The starting design is an antibody Fv directed at a DUF5678 domain-containing protein from Candidatus Dojkabacteria. All structures and binding effects described here are predictions, and nothing has been measured.

Target sequence: MYHAIILENSLTDPDSFLEEYVPFAIKHLTDSGWIVQGVEVKDSEIDAFTAALQEQMQQGPWYNHMYNESGELTIVFKDRIYRVETPDDIMPVWEYAKELNIPEEQLQFEPASFEEEEEFFTNGSAD

Starting design: VH: QVQLVQSGAEVKKPGASVKVSCKASGYTFTNHNIHWVRQAPGQGLEWMGEINPRKDETNYNEKFKSRVTMTRDTSTSTVYMELSSLRSEDTAVYYCARQNAHWVFDLWGQGTTVTVSS VL: DIQMTQSPSSLSASVGDRVTITCRASQGVLIYLAWYQQKPGKAPKLLIYSASRLQTGVPSRFSGSGSGTDFTFTISSLQPEDIATYYCQQTFSSPRTFGQGTKLEIK

Co-folded model of the target and the binder:
């Protein structure tokens, strides 16, 4: 089972793309006004989901991410996909993100595990 | 309830080995790397290495690589750190720690004091 | 190996003071820096992850900032229970390395 953390504002048509997925949580980011959805994706569907997600992303400084029960982290940009299992795997992601002018504060990949979801989705949106 | 519980204090002579256990409970054992960190009396923290309990893969600090072995038992949710050829400077408290998704140590064992003396 | 240098090695401050501790990495570590608190006879406790993110259950008087090589840890209003030694740790590359520690005492 994968959980994908989708920034609606990164997608060309988020309502259409996300309609077939049941969100387990939704968060409104107060500072940006952006909307983040968490969706469950079966292991058998993850490759198709990732490809469709990447296709639906706008060109520009956007990423979406997903993780599984073992803590594998996948980061999806419009033109690149990175798999991160150790901190050393993150360097290519940061190099690419700098090329896109993505602010450093957005490269924290939260939440990054099932254990972090409750805190992320119940915190930060009201305050 | 989420915890790492370590084995008790050890007194060893130079040249001996010590094996410290660290039992995880309250979370999925195989989802988190376990690290070992030691602290000599009055000193700072020193990273010794880590084990991935899902893959049974280890990564050791080169300082200890010839003398340290880390193993795990998934049936008991326990990791082990064995340090051989002990010296007096190996006298320290040895901690196990759980890595979270941000690669930091969000859960620590209580520590195991190992004293190496003649 | 990436060396982590903390300043100061020790300090004394009064209850209510703003306390600042710095940590410098010998090579860039992006944001992969943690801060731990250790009280005598206890294991370290995670306070700050990813340079600036507050761990769950940690009081909001604790904060962190910085990226690359220069990092700052701040206690906005020192409390008596904050007597401890504080460590930074880089989590960017192997081997993981800690700062030498900063011992904080109350005047």
């Amino acid at each position: 089972m994968y959980h994908a953390i989708i920034l609606e504002n990164s997608l060309t048509d988020p309502d259409s793309f996300l309609e077939e997925y049941v969100p387990f949580a939704i968060k409104h980011l107060t500072d940006s006004g952006w909307i983040v959805q968490g969706v469950e994706v079966k292991d058998s569907e993850i490759d198709a989901f990732t490809a469709a997600l990447q296709e639906q992303m706008q060109q520009g400084p956007w990423y979406n991410h997903m993780y599984n029960e073992s803590g594998e982290l996948t980061i999806v940009f419009k033109d690149r996909i990175y798999r991160v299992e150790t901190p050393d795997d993150i360097m290519p992601v940061w190099e690419y993100a700098k090329e896109l002018n993505i602010p450093e504060e957005q490269l924290q990949f939260e939440p990054a595990s099932f254990e972090e979801e409750e805190e992320f989705f119940t915190n930060g949106s009201a305050d | 309830q989420v915890q790492l519980v370590q084995s008790g204090a050890e007194v060893k002579k130079p040249g001996a080995s010590v094996k410290v256990s660290c039992k995880a409970s309250g979370y999925t054992f195989t989802n988190h790397n376990i690290h070992w960190v030691r602290q000599a009396p009055g000193q700072g923290l020193e990273w010794m290495g880590e084990i991935n309990p899902r893959k049974d893969e280890t990564n050791y600090n080169e300082k200890f690589k010839s003398r340290v072995t880390m193993t795990r038992d998934t049936s008991t949710s326990t990791v082990y750190m064995e340090l051989s050829s002990l010296r007096s400077e190996d006298t320290a408290v040895y901690y196990c720690a759980r890595q979270n998704a941000h690669w930091v140590f969000d859960l620590w064992g209580q520590g195991t004091t190992v004293t190496v003396s003649s | 190996d990436i060396q982590m240098t903390q300043s100061p090695s020790s300090l004394s401050a009064s209850v209510g003071d703003r306390v600042t501790i710095t940590c410098r990495a010998s090579q860039g570590v992006l944001i992969y820096l943690a801060w731990y608190q250790q009280k005598p006879g206890k294991a370290p406790k995670l306070l700050i992850y990813s340079a600036s993110r507050l761990q769950t259950g940690v009081p909001s008087r604790f904060s962190g900032s910085g990226s690359g090589t220069d990092f700052t840890f701040t206690i906005s209003s020192l409390q008596p229970e904050d007597i401890a030694t504080y460590y930074c740790q880089q989590t960017f590359s192997s081997p993981r390395t800690f700062g030498q520690g900063t011992k904080l005492e109350i005047k």

Residues are numbered sequentially along each chain, not by an antibody scheme. Those marked heavy or light belong to the binder.

Light L30, I31, Y32 and F92 lie against the target's helical residues I90, M91 and W94, with heavy W103 alongside on V84, T86 and P87. Nearby glutamates meet polar partners: heavy N31 touches E69, heavy K55 pairs with E85, heavy H32 and R98 reach E115, heavy H102 bonds to E116, and light Y49 and R53 engage E110.

## Candidate 1

Light F92->M + light P95->K, both in CDR-L3, is expected to give a stronger binder than the starting design. The flexible methionine rests on target M91 as the phenylalanine did, and position 95 has no steady contact before or after. Light S94 gains side-chain and backbone hydrogen bonds to target D88, and heavy W103 reaches I90, while heavy R98 loses its salt bridge to E115. The loop may settle better, though neither substitution can be credited alone. This candidate becomes the parent.

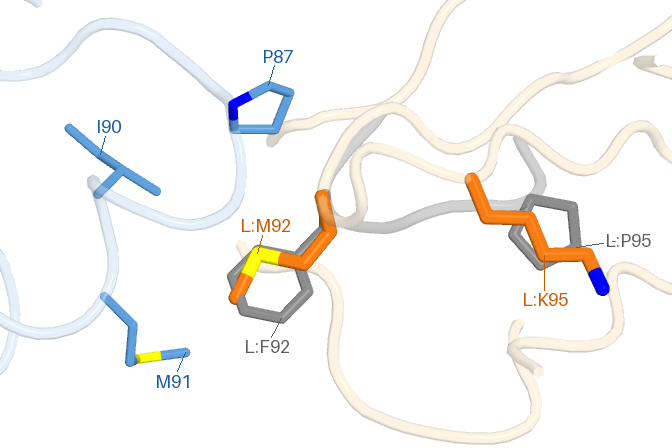
Light F92->M + light P95->K near target P87, I90 and M91, with old side chains gray, new ones orange and target residues blue. Throughout, dashed lines are the polar contacts of just the one model drawn; some don't hold up in repeat predictions, and the text doesn't count them.

## Candidate 2

With heavy N31->D in CDR-H1, the prediction is a weaker binder. Aspartate still sits against target E69 and S70 but lacks the asparagine's hydrogen bond to the E69 backbone. Replacing a hydrogen-bond donor with a negative charge beside a glutamate is the likely cost. The parent stays.

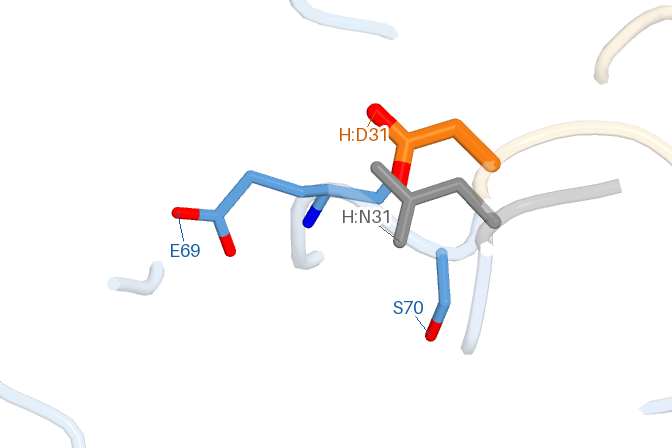
Heavy N31->D beside target E69 and S70.

## Candidate 3

Heavy A101->G + light R53->V is expected to be a much weaker binder. In CDR-H3, glycine lacks the methyl group that rested on target A112. In CDR-L2, valine touches E110 but cannot replace the arginine's salt bridge. Either loss could matter, and new contacts from heavy R54 to S70 and light I31 to Q108 do not compensate. Both substitutions are dropped.

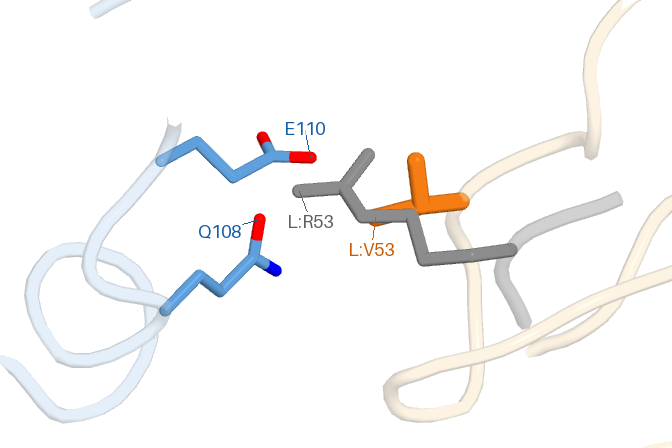
Light R53->V with target Q108 and E110.

## Candidate 4

Light L30->M in CDR-L1 leaves predicted binding about the same. Both side chains lie on target W94, which suggests that either nonpolar shape suits its ring. The parent keeps leucine.

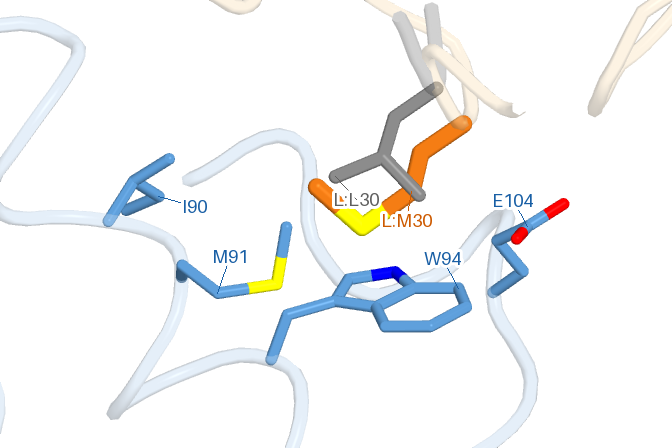
Light L30->M among target I90, M91, W94 and E104.

## Candidate 5

Light R96->Y in CDR-L3 is expected to make a stronger binder. The arginine only grazes target P87, whereas the tyrosine packs against it. Aromatic rings stack well on proline, so tyrosine probably suits this nonpolar spot better than a charged side chain. The substitution joins the parent.

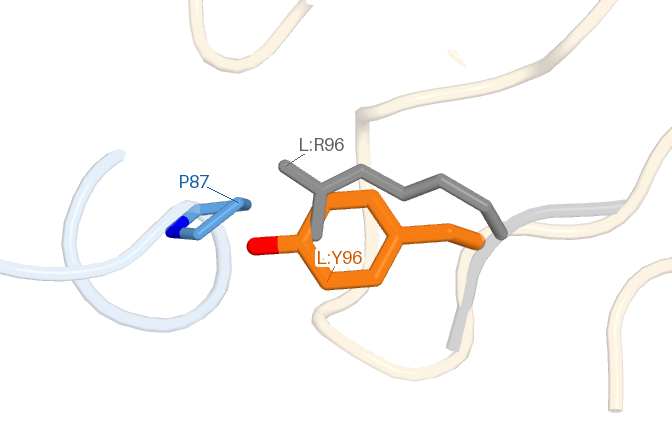
Light R96->Y next to target P87.

## Candidate 6

For heavy N31->F + light Y32->D, a far weaker binder is expected. The variant cannot be placed on the target with confidence, so its contacts are unknown. In the parent, light Y32 of CDR-L1 covers target I90 and W94 and hydrogen-bonds to W94, and a small, charged aspartate would plausibly serve that surface poorly. Phenylalanine also puts a bulky nonpolar ring by E69 and S70. The effects cannot be separated, and the parent stands.

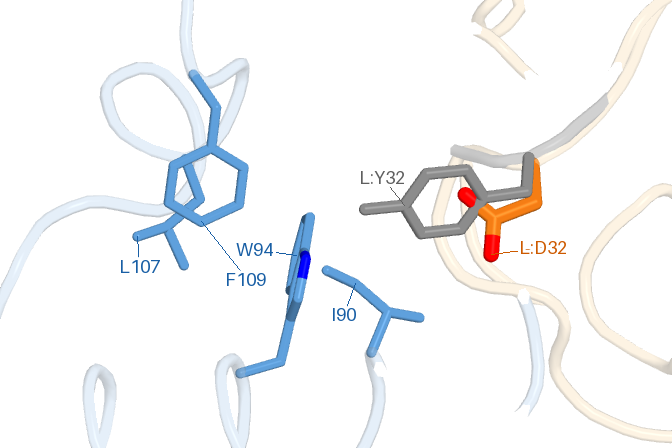
Light Y32->D, overlaid on the parent's pose, with target I90, W94, L107 and F109.

## Candidate 7

Light I31->N in CDR-L1 is expected to bind about as well as the parent. Asparagine keeps the contact with target W94, so this position seems able to take a polar side chain of similar size. Isoleucine is retained.

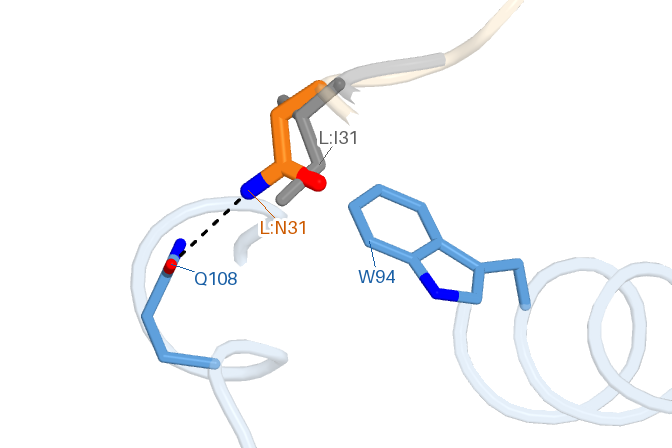
Light I31->N near target W94 and Q108.

## Candidate 8

Light S50->P + light R53->Q, both in CDR-L2, yields what is expected to be a weaker binder. Proline, like serine, only brushes target Q108. Neutral glutamine gives up the E110 salt bridge and hardly reaches Q108 or E110. Elsewhere, heavy H32 gains a hydrogen bond to E115, while heavy N31 and H102 lose packing on S70 and E116 respectively. The missing charge pair is a plausible cause, although proline could also strain the loop. Neither substitution is kept.

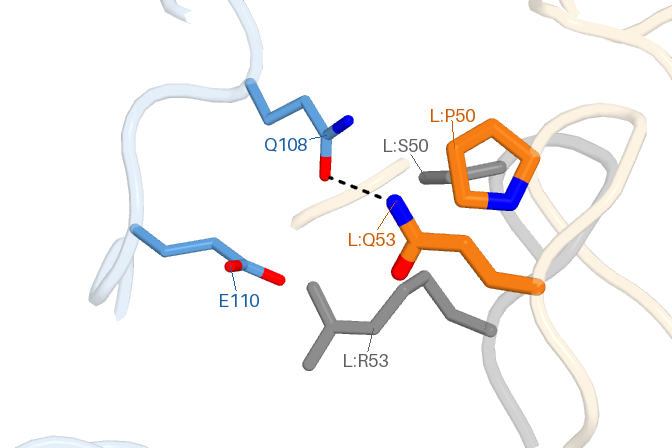
Light S50->P + light R53->Q facing target Q108 and E110.

## Candidate 9

Heavy W103->F + light L30->D is expected to be a much weaker binder. No reliable pose emerges, leaving only the parent's contacts to reason from. Heavy W103 in CDR-H3 spans target V84, T86, P87 and I90, a surface that a smaller ring may not cover. Light L30 lies on M91 and W94, where a charge would be costly to bury. Either or both may be responsible, and the parent is unchanged.

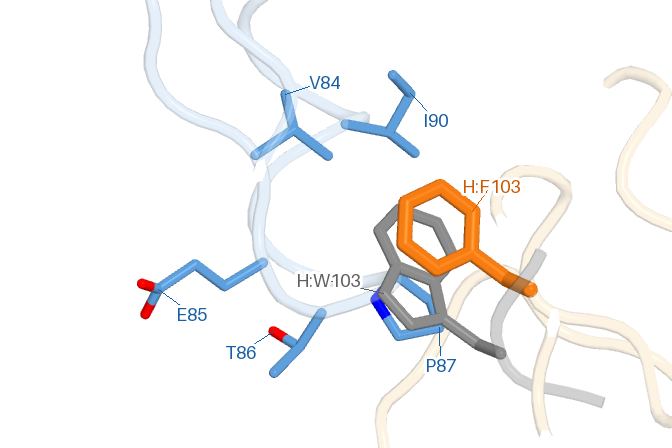
Heavy W103->F with target V84, E85, T86, P87 and I90.

## Candidate 10

Light S93->H in CDR-L3 makes no real difference to predicted binding. Serine skims target P87 and D88, and histidine skims only D88, so neither appears to contribute much. Serine stays.

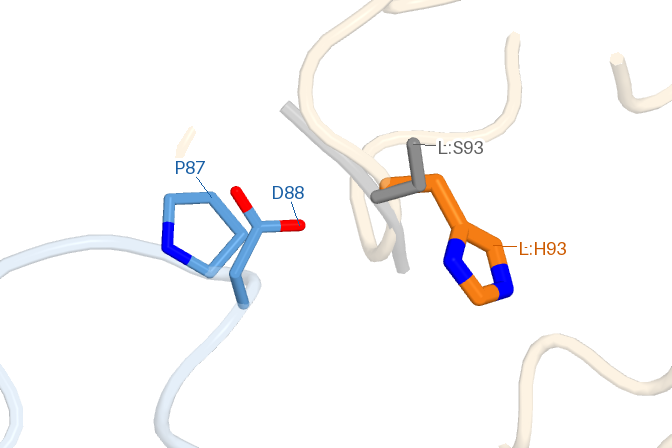
Light S93->H near target P87 and D88.

## Candidate 11

The pair heavy K55->R + light R53->F is expected to produce a far weaker binder. In CDR-H2, the parent's lysine bridges target E72 and E85, but arginine keeps only E72 despite having the same charge. Phenylalanine leans on Q108 and forfeits the E110 salt bridge. These lost charge pairs probably outweigh new hydrogen bonds from heavy H32 to E115 and light T56 to E119. The pair is set aside.

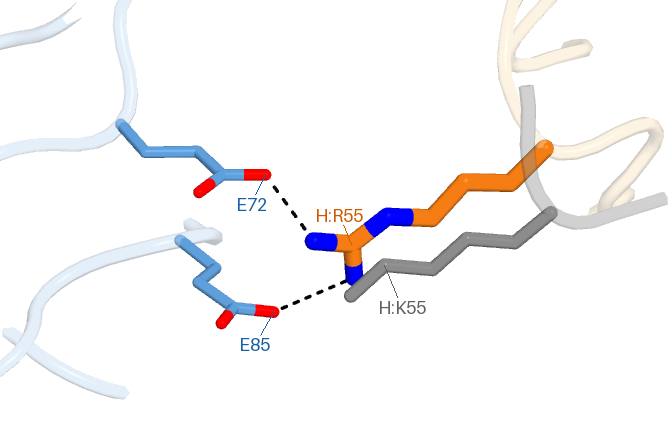
Heavy K55->R with target E72 and E85.

## Candidate 12

With light M92->L in CDR-L3, the design is expected to be a stronger binder. The contacts do not explain why: methionine packs on target M91, whereas leucine only lightly touches P87, D88, I90 and M91. Heavy D106 also comes close to the like-charged E115, which is normally unfavorable. Leucine is carried forward into the new parent.

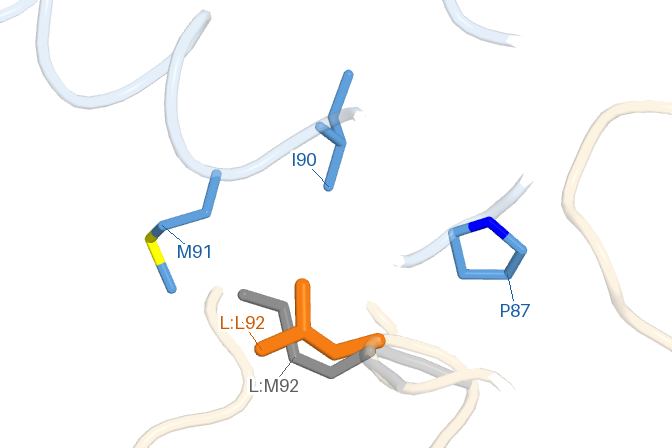
Light M92->L beside target P87, I90 and M91.

## Candidate 13

A weaker binder is the expectation for light R53->H + light S93->E. Histidine packs on and hydrogen-bonds to target Q108 but loses the E110 salt bridge. Glutamate remains as peripheral as serine, though it brings a negative charge near D88. The drop fits a need for arginine at light 53, without ruling out a cost from the glutamate. The parent is retained.

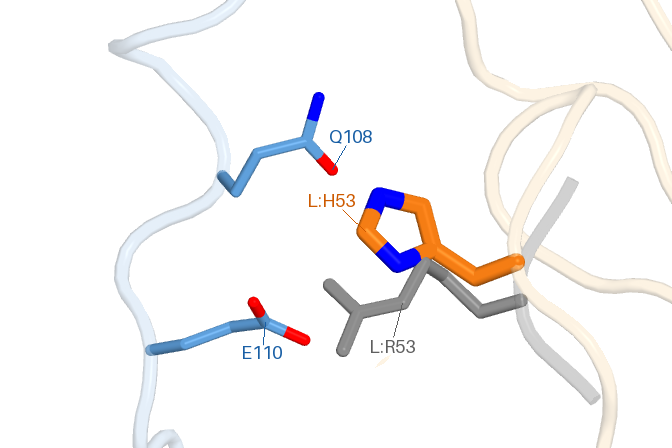
Light R53->H with target Q108 and E110.

## Candidate 14

Heavy N31->R is expected to make a weaker binder. Arginine forms a salt bridge with target E69 but loses the asparagine's contact with S70. Heavy R54 gains a hydrogen bond to S70, and heavy D106 is no longer close to E115, so the contacts give no clear reason for the decline. Since aspartate also fares worse, this site may prefer a compact, neutral side chain. Asparagine stays.

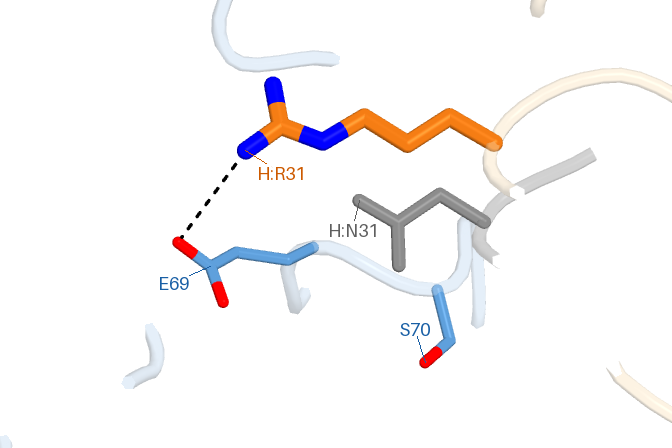
Heavy N31->R beside target E69 and S70.

## Candidate 15

Heavy H102->N in CDR-H3 is predicted to give a weaker binder. Asparagine preserves the hydrogen bond to target E116 but not the histidine's packing against it, and heavy D106 no longer sits near E115. The ring's surface therefore seems to count alongside the bond. The parent keeps histidine.

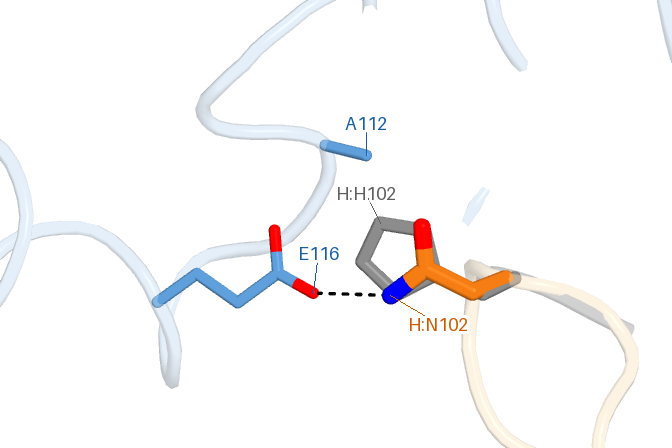
Heavy H102->N near target A112 and E116.

## Final design

Candidate 12 is the best overall, carrying light F92->L + light P95->K + light R96->Y, all in CDR-L3. It is expected to be a much stronger binder than the starting design, and its interface is modelled with confidence.

Final sequence: VH: QVQLVQSGAEVKKPGASVKVSCKASGYTFTNHNIHWVRQAPGQGLEWMGEINPRKDETNYNEKFKSRVTMTRDTSTSTVYMELSSLRSEDTAVYYCARQNAHWVFDLWGQGTTVTVSS VL: DIQMTQSPSSLSASVGDRVTITCRASQGVLIYLAWYQQKPGKAPKLLIYSASRLQTGVPSRFSGSGSGTDFTFTISSLQPEDIATYYCQQTLSSKYTFGQGTKLEIK

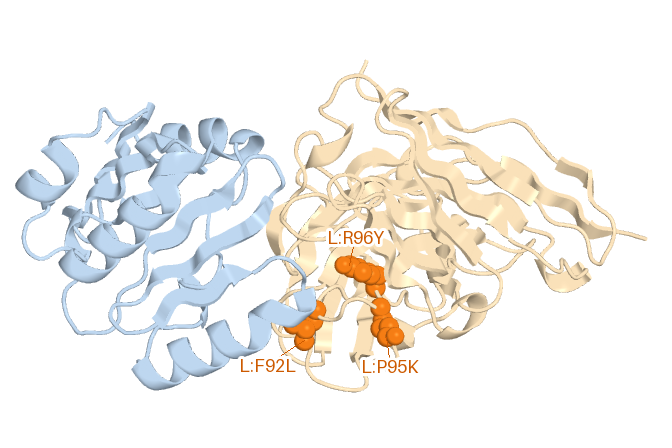
The final complex, with the target pale blue, the binder pale orange and side chains that differ from the start as orange spheres.

## What the target wants

The predictions favor aromatic and nonpolar cover from target V84 to W94: heavy W103 across P87 and I90, light Y96 on P87, light Y32 on I90 and W94, and leucine or methionine at light 30. Leucine is preferred to methionine at light 92, and light S94 hydrogen-bonds to D88. Light 31 tolerates asparagine and light 93 histidine.

Around that patch, they favor light R53 pairing with E110, heavy K55 bridging E72 and E85, heavy H102 on E116, heavy A101 on A112, and neutral heavy N31 by E69 and S70.

They argue against charge at heavy 31 and shrinking heavy H102. Removing light R53, placing aspartate against W94, shrinking heavy A101 or W103, and swapping heavy K55 for arginine also look best avoided, though each is tested only alongside another substitution.